Biochemist: Our target is a carrier domain-containing protein from Hymenobacter: MLPIQQQVYSYLPIRSTFTTKLASSSRFSEDLGMDQTDFFELVIRLENLYHVRIPDIELEQVRTADQLISCLNDQVVGQRWGCSLLMA

The starting binder is a nanobody: QVQLVESGGGLVQAGGSLRLSCAASGLTGFTLYMGWFRQAPGKEREFVAAIGYGGNTDYADSVKGRFTISRDNSKNTQYLQMNSLKPEDTAVYYCAAIELLEGPGLVTYLYWGQGTQVTVSS

A model of the two together, with the target as the first chain:
Amino acid sequence: MLPIQQQVYSYLPIRSTFTTKLASSSRFSEDLGMDQTDFFELVIRLENLYHVRIPDIELEQVRTADQLISCLNDQVVGQRWGCSLLMA
Amino acid sequence: QVQLVESGGGLVQAGGSLRLSCAASGLTGFTLYMGWFRQAPGKEREFVAAIGYGGNTDYADSVKGRFTISRDNSKNTQYLQMNSLKPEDTAVYYCAAIELLEGPGLVTYLYWGQGTQVTVSS
Repeated sequence: MLPIQQQVYSYLPIRSTFTTKLASSSRFSEDLGMDQTDFFELVIRLENLYHVRIPDIELEQVRTADQLISCLNDQVVGQRWGCSLLMA
Repeated sequence: QVQLVESGGGLVQAGGSLRLSCAASGLTGFTLYMGWFRQAPGKEREFVAAIGYGGNTDYADSVKGRFTISRDNSKNTQYLQMNSLKPEDTAVYYCAAIELLEGPGLVTYLYWGQGTQVTVSS
């Protein structure tokens, strides 16, 4: 399994990556041209791969690759350690 | 120093096949995507095909079903199998690669090969 940052980048729209220099601060909508359906599909693919669910309220704040990577790391780490944050 | 070296171009009759190869060297980060673009005389460079590290692919509509892209991650090499070639496929084919540089910012960088001529005669 790839590191989370590599995995998130690997699911980005392929053609956009050849026309736009990307960074973790790149915005899914403005810089990659992803609409809400594209974003939703990206998130679901990642949630299914890692067997996690990112709360909708957190997803509403996500606009960039680094924000999504951070959310995924938090959910994956919480799940591995028995989701202590969710039980508190 | 990063180099992308194409091979396999040439002259072929319509209906024939060619297999292009592109070997990448000097990449120190994660090779996120590899792909092919082409440019015919008097036209803009256009996307042909690309493949991700995990094997996910994308193709231009004009080549879908006829071209197949693959990659060998251990050799940092990609291949474009071109079947059922048409005169319209005549172009210079450029290898491309996207490197993801690990570290703060997670920046991608795009590299191009020198191009290889594909000529399809009728």

Where do they meet?

Structural biologist: All structures and outcomes here are model predictions, untested by experiment. Numbering runs sequentially along each chain, without an antibody scheme. The target offers helical residues, including Gln5, Gln6, Tyr9, Ser10, Ile14, Arg15 and Phe18, and loop residues such as Leu2, Leu12 and Lys21 through Ser24. The binder meets them with its three CDR loops and some framework.

Biochemist: Take that design as the incumbent, the one to beat. If it acquires N56R and E102P, which way does binding move?

Structural biologist: Probably nowhere; the prediction stays flat, so neither substitution is kept. In CDR2, Asn56 only grazes the target, whereas Arg56 hydrogen-bonds to its backbone at Ser10 and Leu12 and lies against Tyr11 and Ile14. In CDR3, proline loses Glu102's hydrogen bond to target Gln6. A gain and a loss may be cancelling.

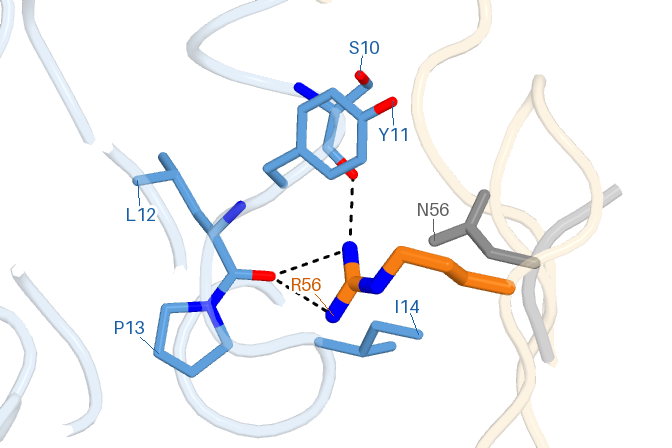
N56R beside target Ser10 through Ile14, with the old side chain gray, the new one orange and target residues blue. The close-ups each come from a single predicted structure, whose polar contacts are dashed; the text counts only contacts that most of the models share.

Biochemist: Does L106F help or hurt?

Structural biologist: It is predicted to hurt badly. Leu106 in CDR3 rests against target Gln5, Tyr9 and Ser24, and its backbone hydrogen-bonds to Tyr9. Phenylalanine loses that bond and the Ser24 contact, suggesting that the ring fits this spot poorly.

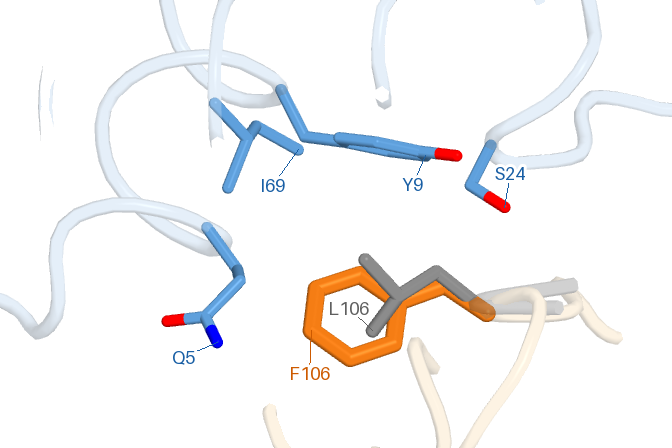
L106F with target Gln5, Tyr9, Ser24 and Ile69.

Biochemist: Does the mutant with I98L and G105R weaken or strengthen the association?

Structural biologist: It weakens it, in the model. Both sit in CDR3. Leu98 still touches target Phe18, but Arg105 loses glycine's backbone hydrogen bonding to target Ser24, and binder Tyr33 and Leu106 lose bonds to target Ser10 and Tyr9, respectively. Glycine may permit a loop shape that arginine resists, though neither substitution is isolated.

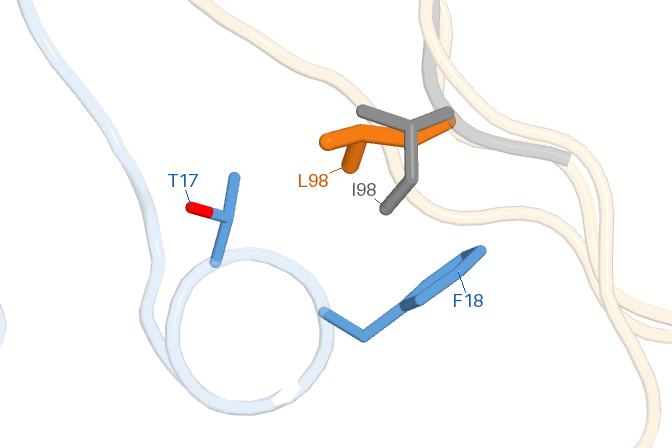
I98L with target Thr17 and Phe18.

Biochemist: Which direction does affinity move with N56Y and T108L?

Structural biologist: Sharply downward, by prediction. Thr108 in CDR3 touches target Tyr9 and hydrogen-bonds to the Leu22 backbone through both its own backbone and its hydroxyl, which leucine lacks. But this mutant cannot be placed reliably on the target, and the tyrosine in CDR2 could also be responsible.

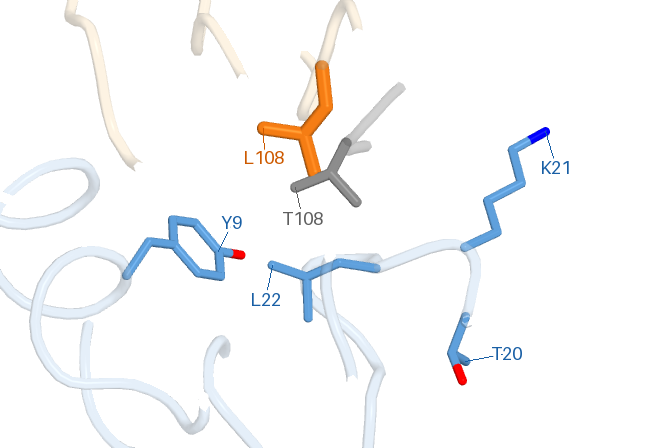
T108L with target Tyr9, Thr20, Lys21 and Leu22.

Biochemist: Suppose the incumbent acquires L100M. Where does binding go?

Structural biologist: Downward, the model suggests. Leu100 in CDR3 sits against target Gln6 and Tyr9. Methionine reaches Gln5 as well, but elsewhere binder Gly105 loses its backbone pairing with target Ser24, and binder Tyr33 its bond to target Ser10. The longer side chain may unsettle the wider fit.

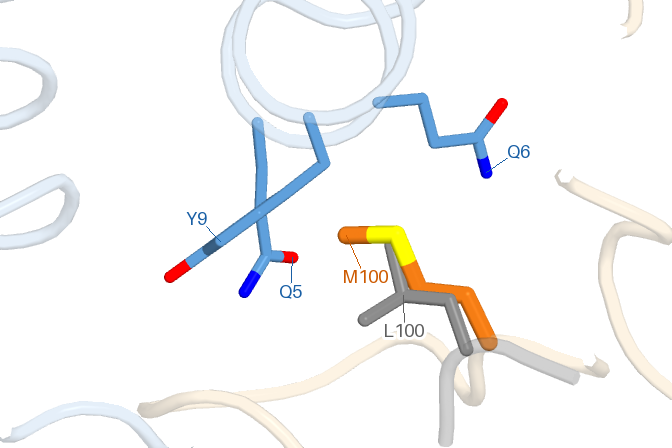
L100M with target Gln5, Gln6 and Tyr9.

Biochemist: Does V107I help or hurt?

Structural biologist: Neither, as computed, so valine stays. Both side chains at this CDR3 position lean on target Lys21, and the extra carbon finds no new partner.

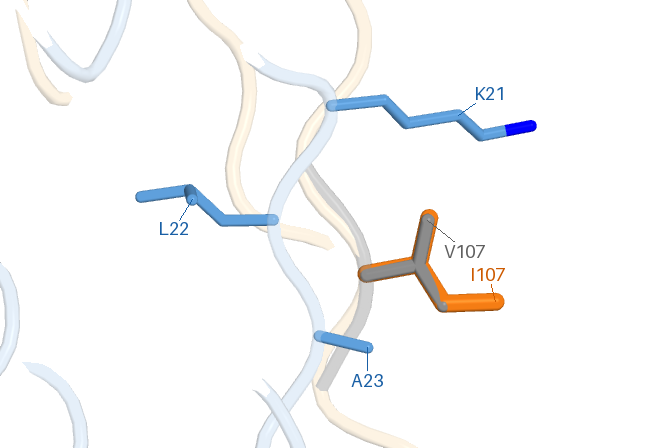
V107I with target Lys21, Leu22 and Ala23.

Biochemist: Does L100V weaken or strengthen the association?

Structural biologist: It is expected to weaken it greatly. Valine is shorter than leucine and may fail to reach target Gln6 and Tyr9, though there is no dependable structure to check.

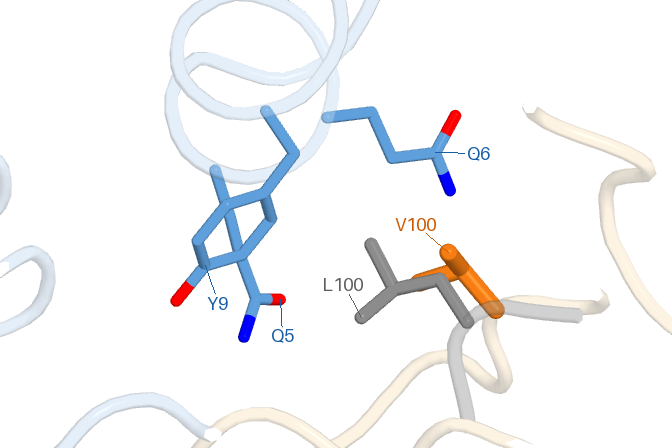
L100V with target Gln5, Gln6 and Tyr9.

Biochemist: Which way does affinity move with L100I?

Structural biologist: Steeply downward in the model. Isoleucine keeps target Tyr9 but loses Gln6, and binder residues 105 to 107 shed contacts with target Ser24, Tyr9 and Lys21. Leucine and isoleucine are isomers, so shape seems to matter: branching next to the backbone, as valine also does, appears especially unwelcome.

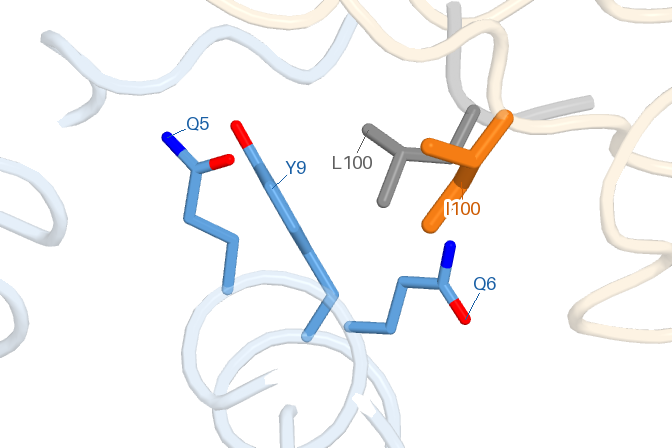
L100I with target Gln5, Gln6 and Tyr9.

Biochemist: If the incumbent takes on L32W and Y33P, what happens to binding?

Structural biologist: Most likely a large drop, with no trustworthy complex predicted. In CDR1, Leu32 touches target Tyr9 and Ser10, while Tyr33 lies against target Ile14, Thr17 and Phe18 and hydrogen-bonds to nearby backbone. Tryptophan adds bulk, and proline removes the aromatic ring and constrains the loop. Either could be the cause.

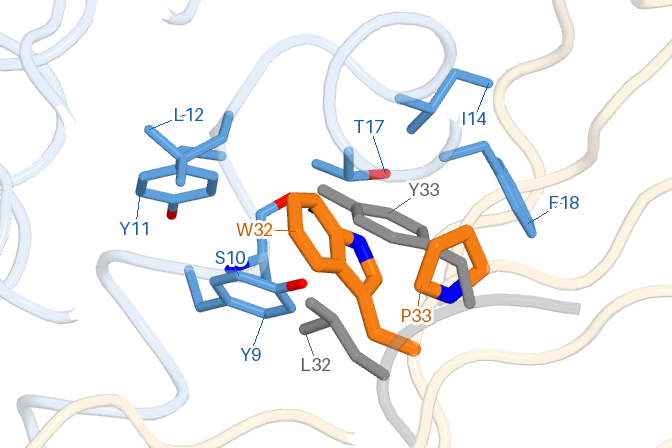
L32W and Y33P with target Tyr9, Ser10, Ile14, Thr17 and Phe18.

Biochemist: Do F30S and L110H together help or hurt?

Structural biologist: They hurt severely in the prediction, leaving the binder's position uncertain. Phe30 in CDR1 covers target Leu2 and Gln6, and Leu110 in CDR3 meets target Phe18. More polar replacements plausibly sacrifice hydrophobic contact, but their shares cannot be separated.

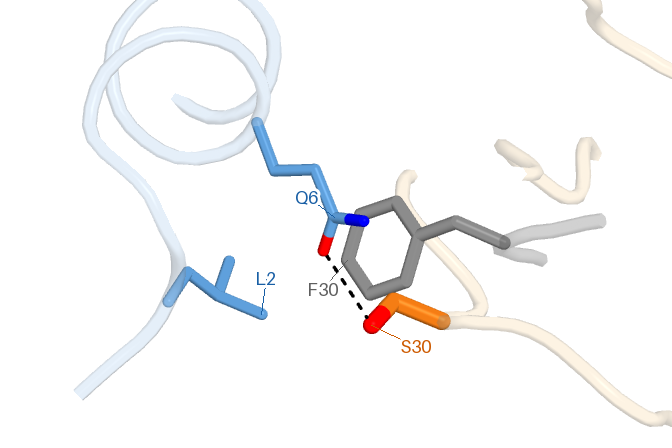
F30S with target Leu2 and Gln6.

Biochemist: Does the mutant with L106A and L110G weaken or strengthen the association?

Structural biologist: It weakens the modelled association. Ala106 gives up leucine's contacts with target Gln5 and Tyr9, and Gly110 no longer reaches target Phe18. CDR3 seems to readjust, with Ala106 replacing Gly105 as the backbone partner of target Ser24. Either truncation may cost useful buried surface.

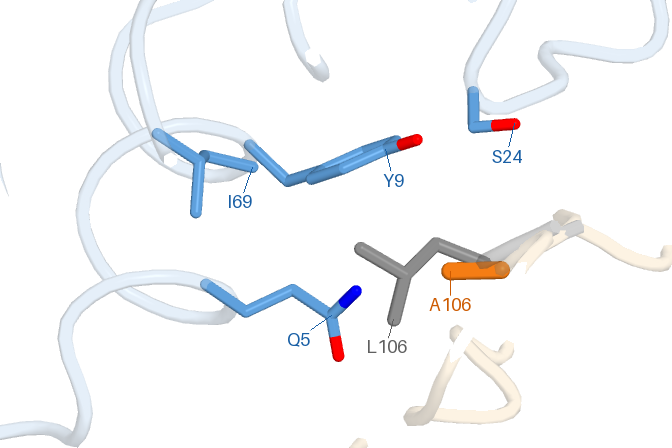
L106A with target Gln5, Tyr9, Ser24 and Ile69.

Biochemist: Which direction does affinity take with E102Y?

Structural biologist: Far downward, the model says. Binder Glu102 touches and hydrogen-bonds to target Gln6. A carboxylate suits a glutamine amide, and a bulky ring may not reproduce that fit, but the mutant's geometry is too uncertain to tell.

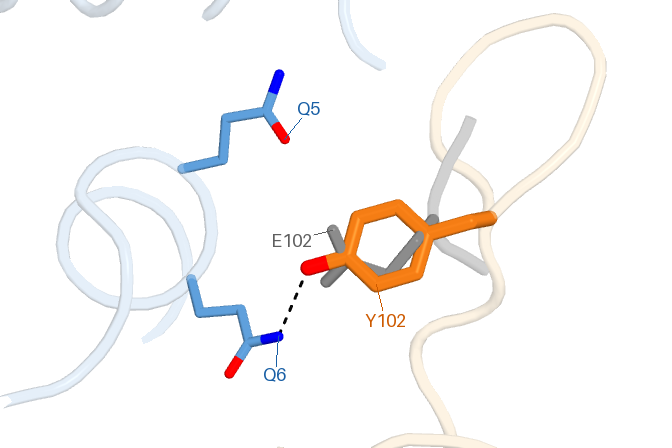
E102Y with target Gln5 and Gln6.

Biochemist: Imagine the incumbent with D58Y. Which way does binding go?

Structural biologist: Strongly downward, by prediction. Asp58 in CDR2 touches target Ile14 and forms a salt bridge with Arg15. Neutral tyrosine cannot supply that charge pairing, a likely explanation, although no reliable bound arrangement emerges.

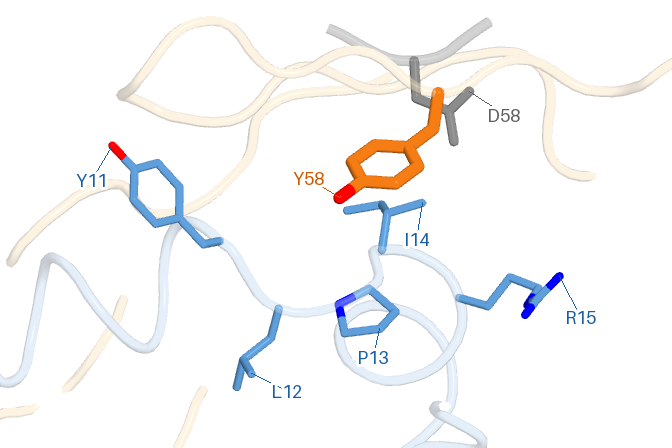
D58Y with target Tyr11 through Arg15.

Biochemist: Does N56R alone help or hurt?

Structural biologist: It helps predicted binding, and this mutant becomes the incumbent. Where asparagine merely brushes target Ser10 and Ile14, arginine extends along Tyr11 and Ile14 and hydrogen-bonds to the backbone of Ser10, Tyr11 and Leu12. Its length and hydrogen-bond donors seem well suited to those carbonyls. This also implies that E102P offsets the benefit in the earlier pair.

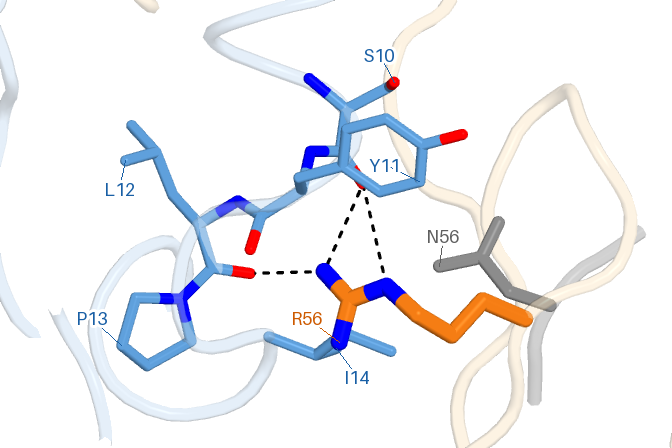
N56R with target Ser10, Tyr11, Leu12 and Ile14.

Biochemist: Does adding Y33F weaken or strengthen the association?

Structural biologist: It strengthens it in the model, and joins N56R in the incumbent. The ring keeps its contacts with target Ser10, Ile14, Thr17 and Phe18, and binder Ile98 gains target Thr17. The hydroxyl's bonds to the target backbone at Tyr9, Ser10 and Leu12 disappear, so contacts alone don't explain the gain. Perhaps, with binder Arg56 serving that stretch, the hydroxyl no longer repays the cost of shedding water.

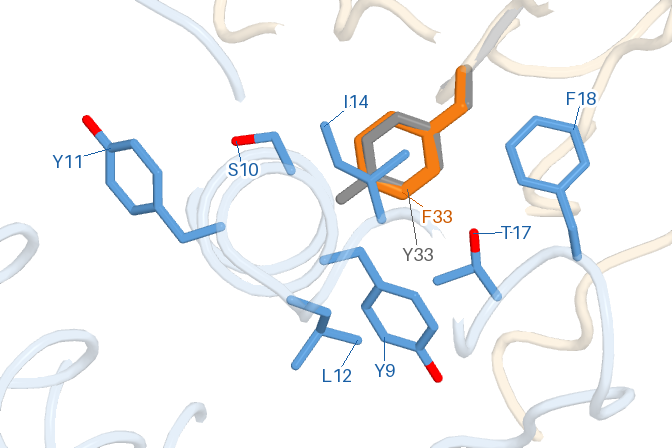
Y33F with target Tyr9, Ser10, Leu12, Ile14, Thr17 and Phe18.

Biochemist: Where does affinity move with L106V?

Structural biologist: Downward, as computed. Valine still touches target Gln5 and Tyr9, but loses the backbone bond to Tyr9 and takes over the Ser24 bonding from binder Gly105. Binder Thr108 also parts from target Tyr9. Every replacement tried at 106 loses that Tyr9 bond, suggesting that leucine's shape helps position the loop.

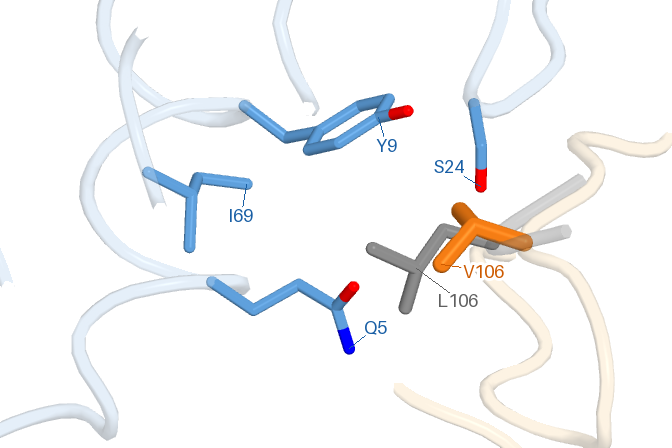
L106V with target Gln5, Tyr9, Ser24 and Ile69.

Biochemist: If the incumbent acquires G54N and Y109L, which way does binding move?

Structural biologist: Upward, the model suggests, and both are carried forward. In CDR2, Gly54 has no lasting target contact, and asparagine only skims target Ser10 and Tyr11. In CDR3, Tyr109 rests on target Lys21, which leucine scarcely reaches. These contacts don't account for the improvement, and neither substitution can be credited alone.

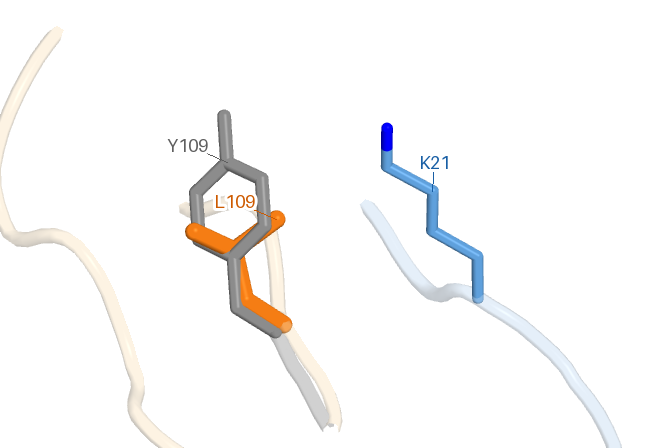
Y109L with target Lys21.

Biochemist: Does A96K help or hurt?

Structural biologist: It is predicted to hurt greatly. Ala96, at the base of CDR3, touches target Phe18. Lysine keeps that contact and adds a hydrogen bond to the Phe18 backbone, but binder Phe33 loses target Ser10, and binder Glu102 loses contacts with target Gln5 and Gln6. A long, charged side chain in these hydrophobic surroundings probably costs more than the bond returns.

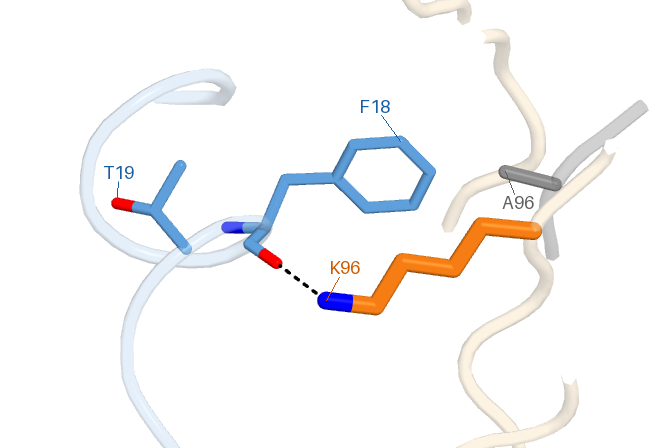
A96K with target Phe18 and Thr19.

Biochemist: Which design comes out best overall?

Structural biologist: The one carrying Y33F, G54N, N56R and Y109L, predicted to be far better than the start: QVQLVESGGGLVQAGGSLRLSCAASGLTGFTLFMGWFRQAPGKEREFVAAIGYNGRTDYADSVKGRFTISRDNSKNTQYLQMNSLKPEDTAVYYCAAIELLEGPGLVTLLYWGQGTQVTVSS

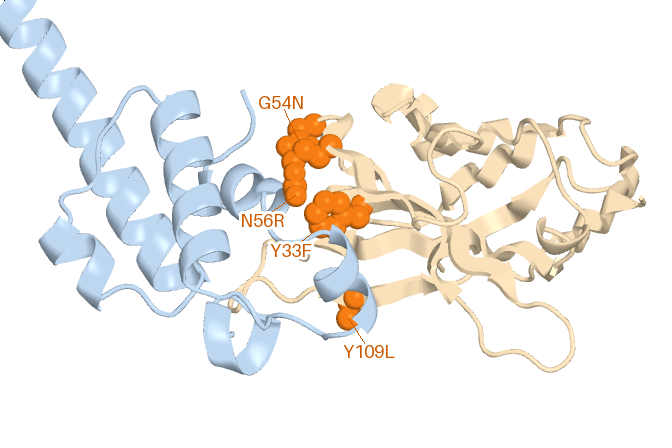
The whole final complex, with the target pale blue, the binder pale orange and side chains that differ from the start as orange spheres.

Biochemist: So what does this target want from a binder?

Structural biologist: The final interface is modelled with confidence, and the predictions favor a hydrophobic surround for target Phe18, supplied by binder Phe33, Phe37, Ala50, Ala96, Ile98 and Leu110. In CDR2 they favor Asp58 opposite target Arg15, and arginine at 56 reaching the target backbone at Ser10 and Leu12, despite the like charge of target Arg45 nearby. With Arg56 present, phenylalanine beats tyrosine at 33. Binder Asn54 and Leu109 are supported only as a pair.

Around target Gln5, Gln6 and Tyr9, the predictions favor leucines at binder positions 100 and 106 and glutamate at 102. Binder Gly105 and Thr108 pair with the target loop's backbone at Ser24 and Leu22, while binder Phe30 and Leu32 add nonpolar contact. These look worth keeping, though the evidence comes from double mutants. Position 107 accepts valine or isoleucine.

The predictions argue against lysine at 96, tyrosine in place of the acids at 58 and 102, and reshaping Leu100 or Leu106, where even conservative hydrophobic substitutions fare worse.